Q: The target is a thioredoxin-like fold domain-containing protein, and the binder is a helical minibinder of 63 residues.

Target sequence: MATFEKYLNSEGDTENKERQLKIINKIILSDESVQKIKNINKEIKILAVAEIYCPDCRAVVSFLEKFAELNDKIKIEYSTREEAHELLLKATGTARIPTLFADNGNKSEVFLTEFPKVVQKHMSENPEQFDEIKYNFRTGKFNKEIEEELVSYLVSL

Starting binder: SPEEEEIEELTRIYAKFNSPLATRLLRKALKEDATSGARERLEEQERERERRDRDRDRDRDDQ

Co-folded model of the target and the binder:
């Protein structure tokens, strides 16, 4: 099992660590989202297959860490792509990251593969803008929509 | 059954290097694959995606 600290320090250089922490510090959850997360009363285990060099991973990991900070029932484990390779292939058909799984004791499932669903929707509606949408995702333009998606998902568990 | 024995063996090997959570997730994925034939479809899709992604990555900067 790997912790956030191990994920954060996995490459030995500090540049991507600084990028990750900057994103975490910039995210300000709405009061509604904070209350919804704090009110989750069931343990939720999340396996995040993610690596610090991946900007898509940094964007989504930041939300997960904000949620875990608010509610200790939300527990996050990290795994590298290499460690989780067989799981990724069998569960999703790809080795793409980030890939997020949730387990609440009653069910387990993948809930994010590569991009949040709201970002995938923008990409499908504007396929000519795929790279611009990806850049906007990585730099936070869709953060309020992503926050709403992820909070709604966790509450539904 | 031979399929159940194979799933348990793959899971046992995986568990040596992965957390209990990751291992439970793999066991579930393997059992679903055994009942649906999805394994063959996923392997074919992955090979095609790897070809496309290689071409796309070569042509683009990643930030």
């Amino acid at each position: 099992m790997a912790t956030f600290e191990k994920y954060l320090n996995s490459e030995g250089d500090t540049e991507n660590k600084e990028r990750q922490l900057k994103i975490i510090n910039k995210i300000i959850l709405s009061d509604e989202s904070v209350q919804k997360i704090k009110n989750i009363n069931k343990e939720i285990k999340i396996l995040a297959v993610a690596e610090i060099y991946c900007p898509d991973c940094r964007a989504v990991v930041s939300f997960l860490e904000k949620f875990a900070e608010l509610n200790d029932k939300i527990k996050i484990e990290y795994s590298t792509r290499e460690e989780a390779h067989e799981l990724l292939l069998k569960a999703t058909g790809t080795a793409r990251i980030p890939t997020l799984f949730a387990d609440n004791g009653n069910k387990s499932e993948v809930f994010l593969t590569e991009f949040p669903k709201v970002v995938q929707k923008h990409m499908s509606e504007n396929p000519e803008q795929f790279d611009e949408i990806k850049y906007n995702f990585r730099t936070g333009k869709f953060n309020k929509e992503i926050e709403e998606e992820l909070v709604s998902y966790l509450v539904s568990l | 059954s031979p399929e159940e024995e194979e799933i348990e063996e793959l899971t046992r090997i995986y568990a040596k290097f992965n957390s209990p959570l990751a291992t439970r997730l793999l066991r579930k994925a393997l059992k679903e694959d055994a009942t649906s034939g999805a394994r063959e479809r996923l392997e074919e899709q992955e090979r095609e995606r790897e070809r496309r992604d290689r071409d796309r990555d070569r042509d683009r900067d990643d930030q």

What is the site like?

A: Target L47, L87 and F101 form a hydrophobic patch where strands meet a helix, bordered by charged residues such as K45, E77, E86, K90 and D103. All structures and binding outcomes here are computed, and none has been measured in an experiment.

Q: Each candidate is built on and compared with the best design so far, the template. What does the binder substitution K28Y do?

A: Computed binding goes down. In the starting binder, K28 on helix 2 hydrogen-bonds to the backbone of target S108. A stiff tyrosine may be unable to copy that reach, but the candidate cannot be placed reliably, so its contacts are unknown. K28 stays.

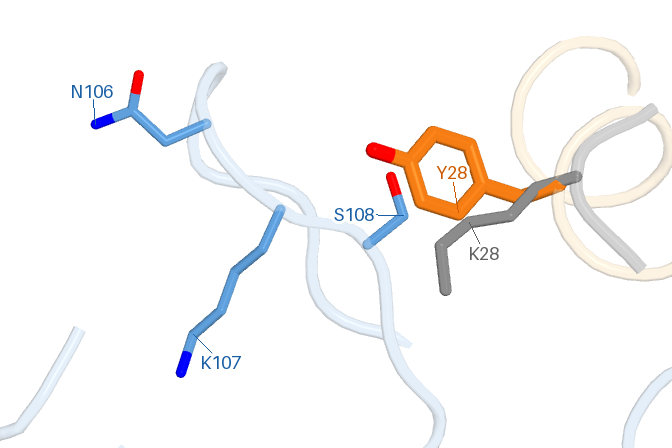
K28Y is shown near target N106, K107 and S108, with the old side chain gray, the new one orange and target residues blue. The close-ups each come from a single predicted structure, whose polar contacts are dashed; some don't hold up in repeat predictions, and the text doesn't count them.

Q: What about D33N, further along helix 2?

A: Predicted affinity is higher, and this becomes the template. The aspartate has no consistent partner, whereas the asparagine hydrogen-bonds to the backbone of target K90. An amide can donate a hydrogen bond where a carboxylate cannot, which probably explains the gain.

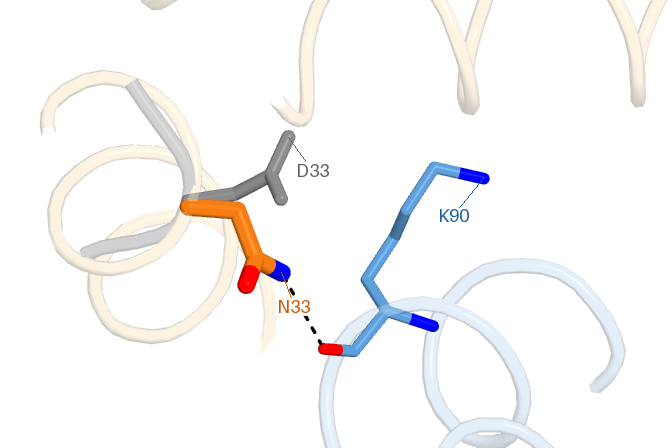
D33N is shown beside target K90.

Q: And Y14F together with N18S?

A: The pair is expected to give a weaker binder and is dropped. In the template, Y14 on helix 1 rests against target E86, and the binder's loop residue N18 grazes target E83. The candidate has no dependable pose, and this comparison cannot divide the blame.

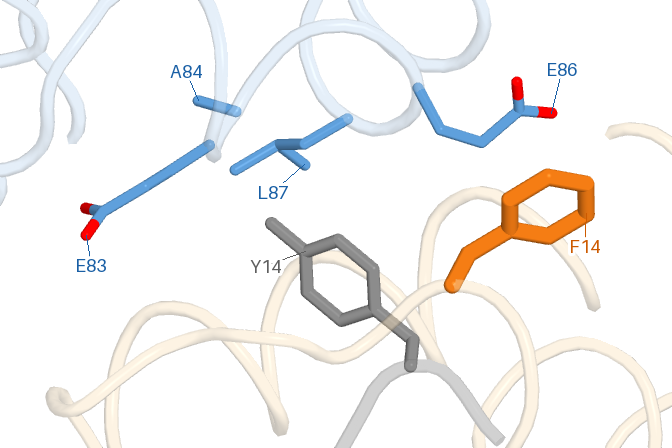
Y14F is shown with target E83, A84, E86 and L87.

Q: How does Q45E on helix 3 fare?

A: Predicted affinity is lower, so Q45 remains. The glutamine has no lasting contact, while the glutamate meets target T94, and in a shifted pose binder Y14 gains target A84. These added contacts do not explain the loss.

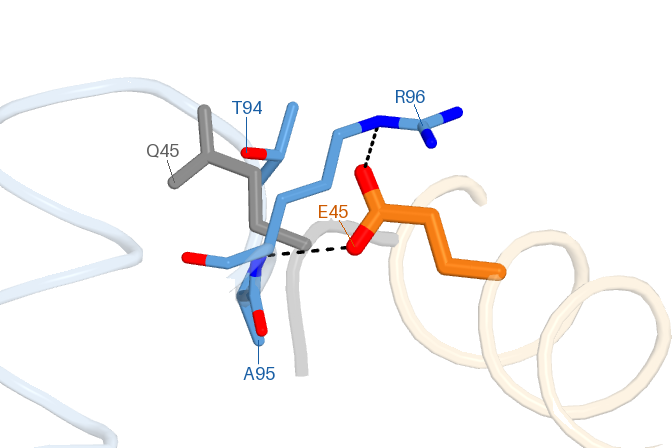
Q45E is shown near target T94, A95 and R96, with the old binder laid onto the new pose.

Q: What does Y14F do alone?

A: Computed binding goes down, and the template keeps its tyrosine. The ring trades target E86 for L87 as the binder moves, and binder F17 comes against target E83. Losing the hydroxyl seems unfavorable in this setting, though the contacts do not show why.

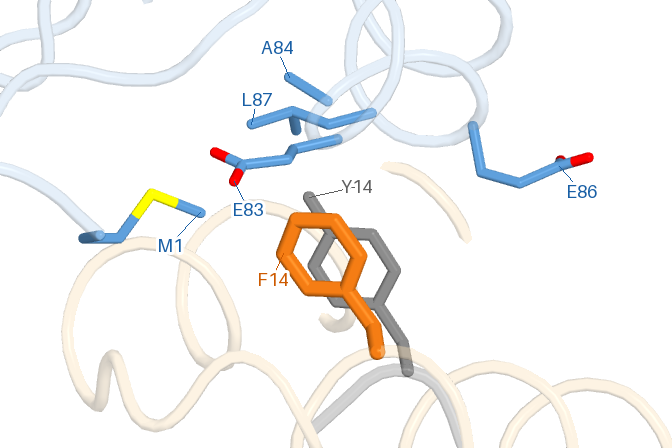
Y14F is shown among target M1, E83, A84, E86 and L87.

Q: What happens with L25S in helix 2?

A: This is expected to be a far weaker binder, so L25 stays. The leucine lies against target L47, L87 and F101, the heart of the hydrophobic patch. Small, polar serine presumably cannot cover that surface, and no trustworthy pose emerges.

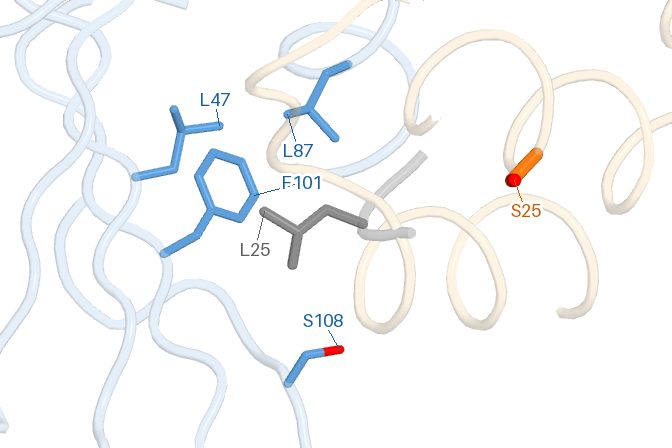
L25S is shown with target L47, L87, F101 and S108, with the variant laid onto the earlier design's pose.

Q: And N18V, in the loop before that helix?

A: Predicted affinity is lower, and N18 is retained. The asparagine only brushes target E83, and the valine candidate's placement is uncertain. The position may need asparagine's particular shape or polar amide, which so light a contact cannot establish.

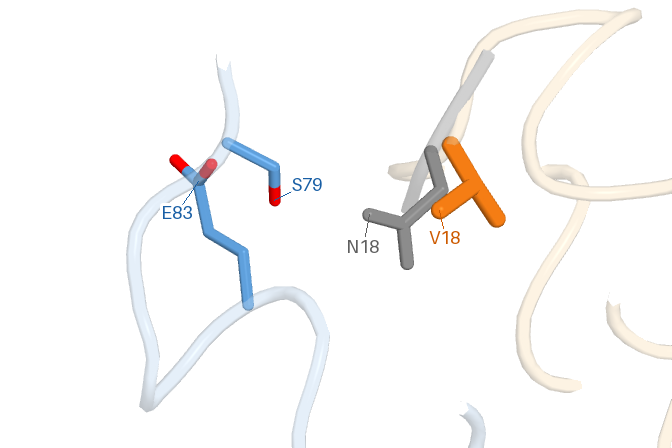
N18V is shown near target S79 and E83.

Q: What comes of L30W on helix 2?

A: Computed binding goes down, leaving the template as it is. Both side chains lean on target K90, but with tryptophan the pose shifts and binder L26 loses its own contact with that lysine. The bulky ring may disturb the fit without finding a new partner.

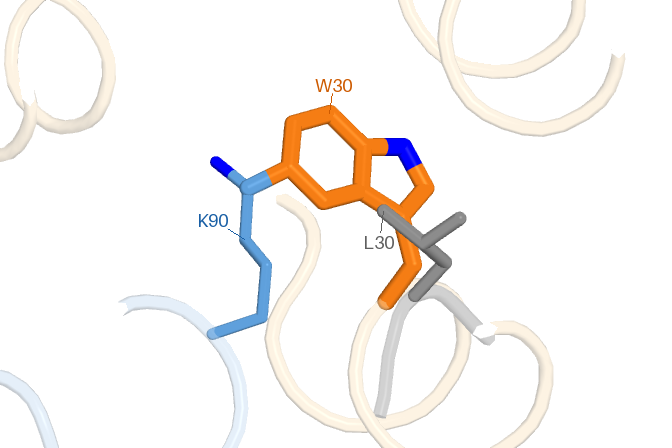
L30W is shown next to target K90.

Q: How about R52L on helix 3?

A: Predicted affinity is about the same, and R52 stays. The arginine has no regular partner here, while leucine touches target R96. Meanwhile binder K28 loses its packing against target S108, so the two effects may cancel.

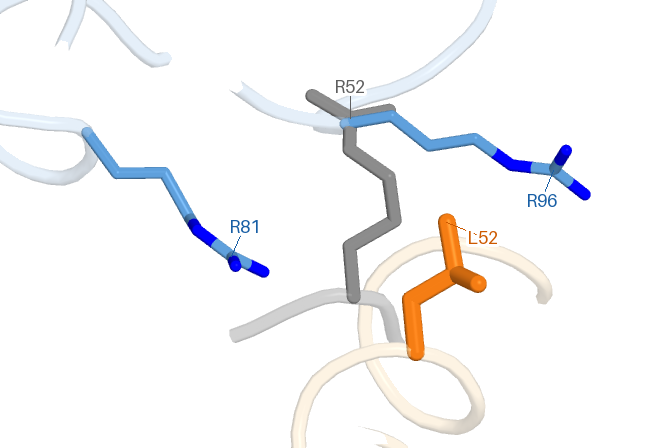
R52L is shown near target R81 and R96, with the old binder laid onto the new pose.

Q: What does A22G do in helix 2?

A: It is expected to make a weaker binder and is set aside. Either residue only skims target L47 and L87. As the pose shifts, binder L21 gains target I46, and binder K28 and Q63 form hydrogen bonds, but binder L26 and K28 lose packing against target K90 and S108, respectively. With such mixed contacts, glycine's tendency to loosen helices is one plausible cause.

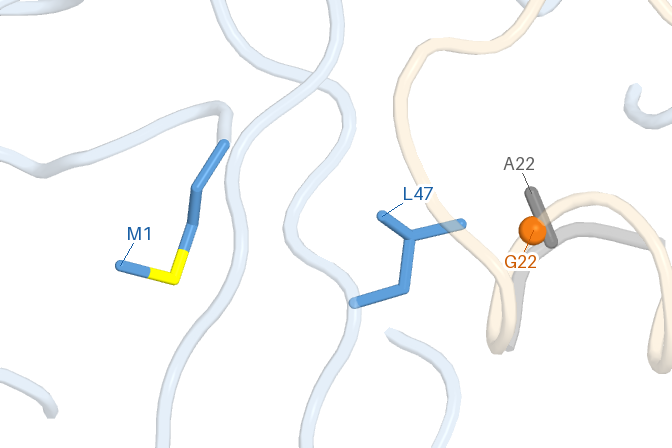
A22G is shown with target M1 and L47.

Q: And F17H on helix 1?

A: Computed binding goes up, and H17 joins N33 in the template. Neither ring holds a steady contact with the target, so the benefit looks indirect. The binder settles differently: the backbones of its A34 and S36 hydrogen-bond to target K90, and its A38 meets target E86.

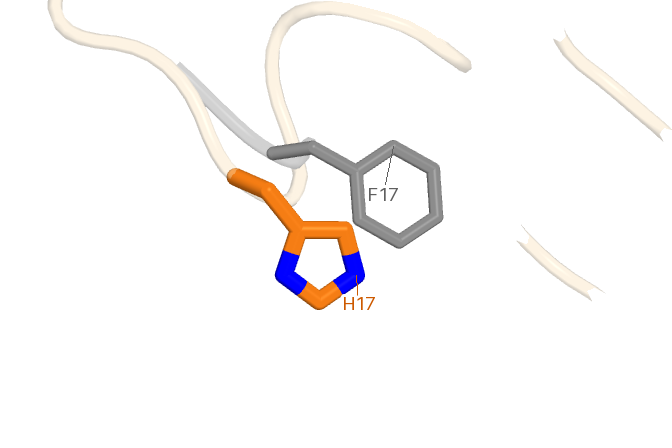
F17H is shown with no target residue close enough to be drawn.

Q: What does Y14F do on this template?

A: Here predicted affinity is higher, and F14 is carried forward. The tyrosine now hydrogen-bonds to the backbone of target E83, while phenylalanine, with another shift in pose, nestles against target A84, E86 and L87. That broader packing apparently outweighs the lost bond. The same substitution lowers computed binding when the binder has F17, so its value depends on the surrounding sequence.

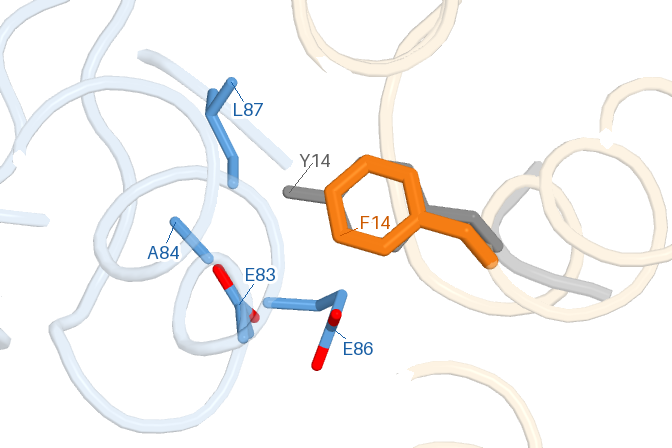
Y14F is shown beside target E83, A84, E86 and L87.

Q: What about R24Q on helix 2 with L42Y on helix 3?

A: Computed binding is essentially unchanged, and neither is kept. Binder R24 forms a salt bridge with target D103 but sits near the like charge of target K45. Glutamine avoids that repulsion and hydrogen-bonds to D103 instead. In the altered pose, binder Y42 reaches target L89, where leucine has no stable contact. Their separate effects are unknown.

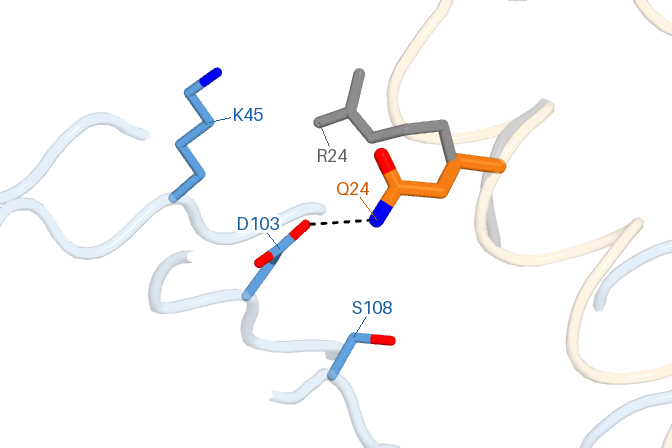
R24Q is shown with target K45, D103 and S108.

Q: And L21M with L30F, both on helix 2?

A: Predicted affinity is lower, so both leucines stay. Binder L21 touches target L47, E77 and D103, whereas methionine keeps L47 and exchanges the others for K45 and I46. Binder F30 rests on target K90 as leucine does. The pose moves, and binder D61 gains contacts, including a salt bridge to target R58, evidently without compensating. Neither substitution can be blamed alone.

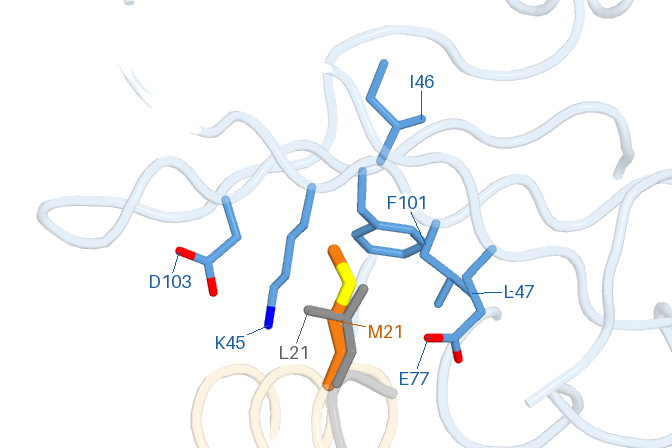
L21M is shown among target K45, I46, L47, E77, F101 and D103.

Q: How do A34G and S36D fare, in the loop after helix 2?

A: This candidate is expected to be a stronger binder and becomes the template. In the preceding template, A34 and S36 no longer hold the target steadily. With the pose shifted, G34 and D36 both hydrogen-bond through their backbones to target K90. Glycine may help the loop turn, and aspartate may suit the lysine's charge, but the credit belongs to the pair.

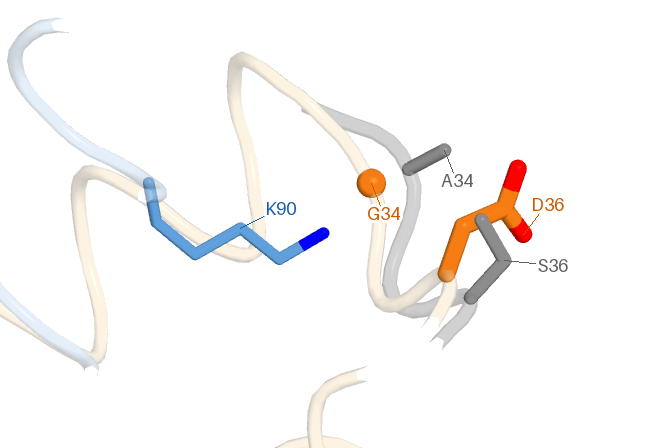
A34G and S36D are shown beside target K90.

Q: What happens with N18K?

A: Computed binding goes down, and the asparagine stays. Binder N18 now hydrogen-bonds to the backbone of target E83. Lysine merely lies against that residue, and binder F14 loses its packing with target A84, E86 and L87. The short amide may help seat the neighboring ring.

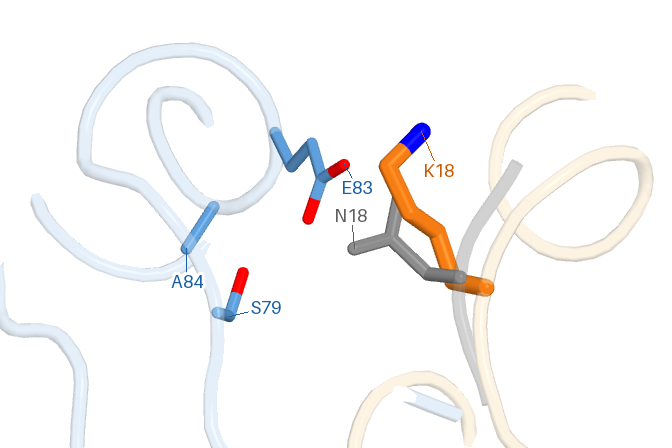
N18K is shown near target S79, E83 and A84.

Q: What about L21Y?

A: Predicted affinity is far lower, so L21 remains. Leucine fits against target K45, L47, E77 and D103. Tyrosine swaps E77 for I46 and adds hydrogen bonds to the target backbone at K45, A102 and D103. However, binder F14 loses target E86 and binder L26 loses target K90, suggesting that the larger ring fits at the expense of packing elsewhere.

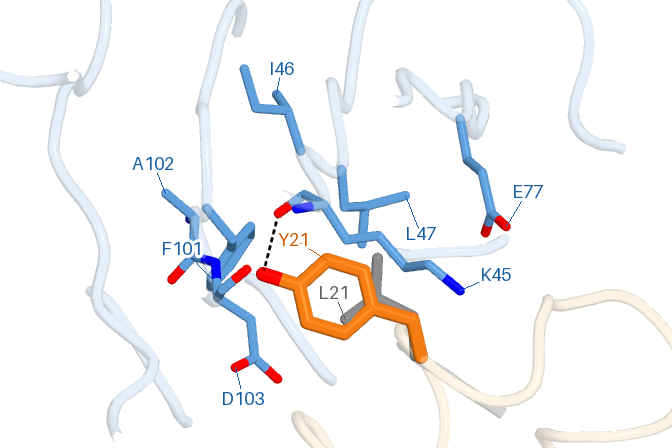
L21Y is shown among target K45, I46, L47, E77, F101, A102 and D103.

Q: And F14L?

A: Computed binding goes down sharply, and F14 is retained. Phenylalanine spans target A84, E86 and L87, while leucine scarcely reaches target E83. Binder N18 also loses its bond to the backbone of E83. Hydrophobicity alone seems insufficient without the ring's reach and flat face.

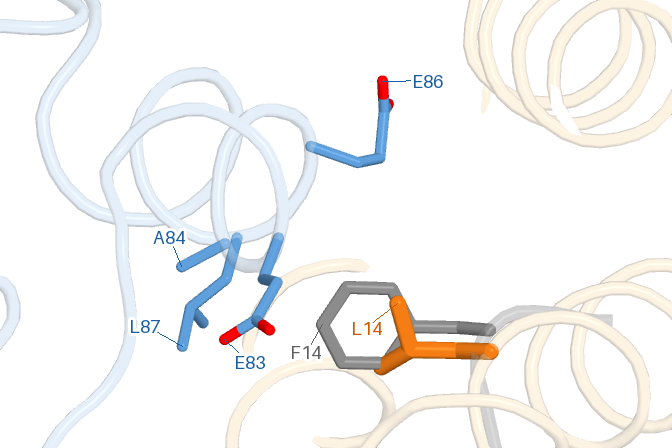
F14L is shown with target E83, A84, E86 and L87.

Q: Which design is best overall?

A: The one carrying Y14F, F17H, D33N, A34G and S36D. Its predicted affinity is far higher than the starting binder's, and its interface is modelled with confidence.

Its sequence: SPEEEEIEELTRIFAKHNSPLATRLLRKALKENGTDGARERLEEQERERERRDRDRDRDRDDQ

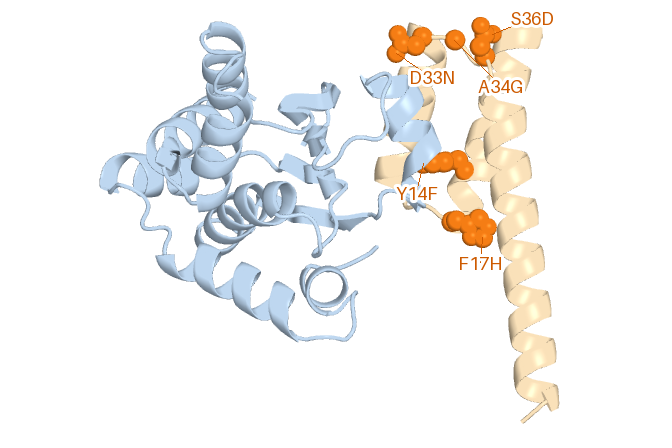
The whole complex is shown with the target pale blue, the binder pale orange and side chains that differ from the start as orange spheres.

Q: What does this target want from a binder?

A: The predictions favor a leucine-rich face on helix 2. Binder L25 covers target L47, L87 and F101, binder L21 fits against the strands, and binder L26 and L30 rest on target K90. Alongside, they favor asparagine at binder position 18 and an aromatic ring at 14, with phenylalanine preferred once H17 is present.

They also favor hydrogen bonds around target K90, from an amide at binder position 33 and the backbone of the G34 and D36 loop. At the edges, binder K28 bonds to the backbone of target S108, and binder R24, R41 and R52 form salt bridges with target D103, E86 and E82, though no candidate shows those bridges to be essential.

In the binder, the predictions weigh most heavily against serine at 25, tyrosine at 21 and leucine at 14, and also against glycine at 22, large rings at 28 or 30, and glutamate at 45. Extra contacts alone do not ensure higher predicted affinity, especially when existing packing is lost.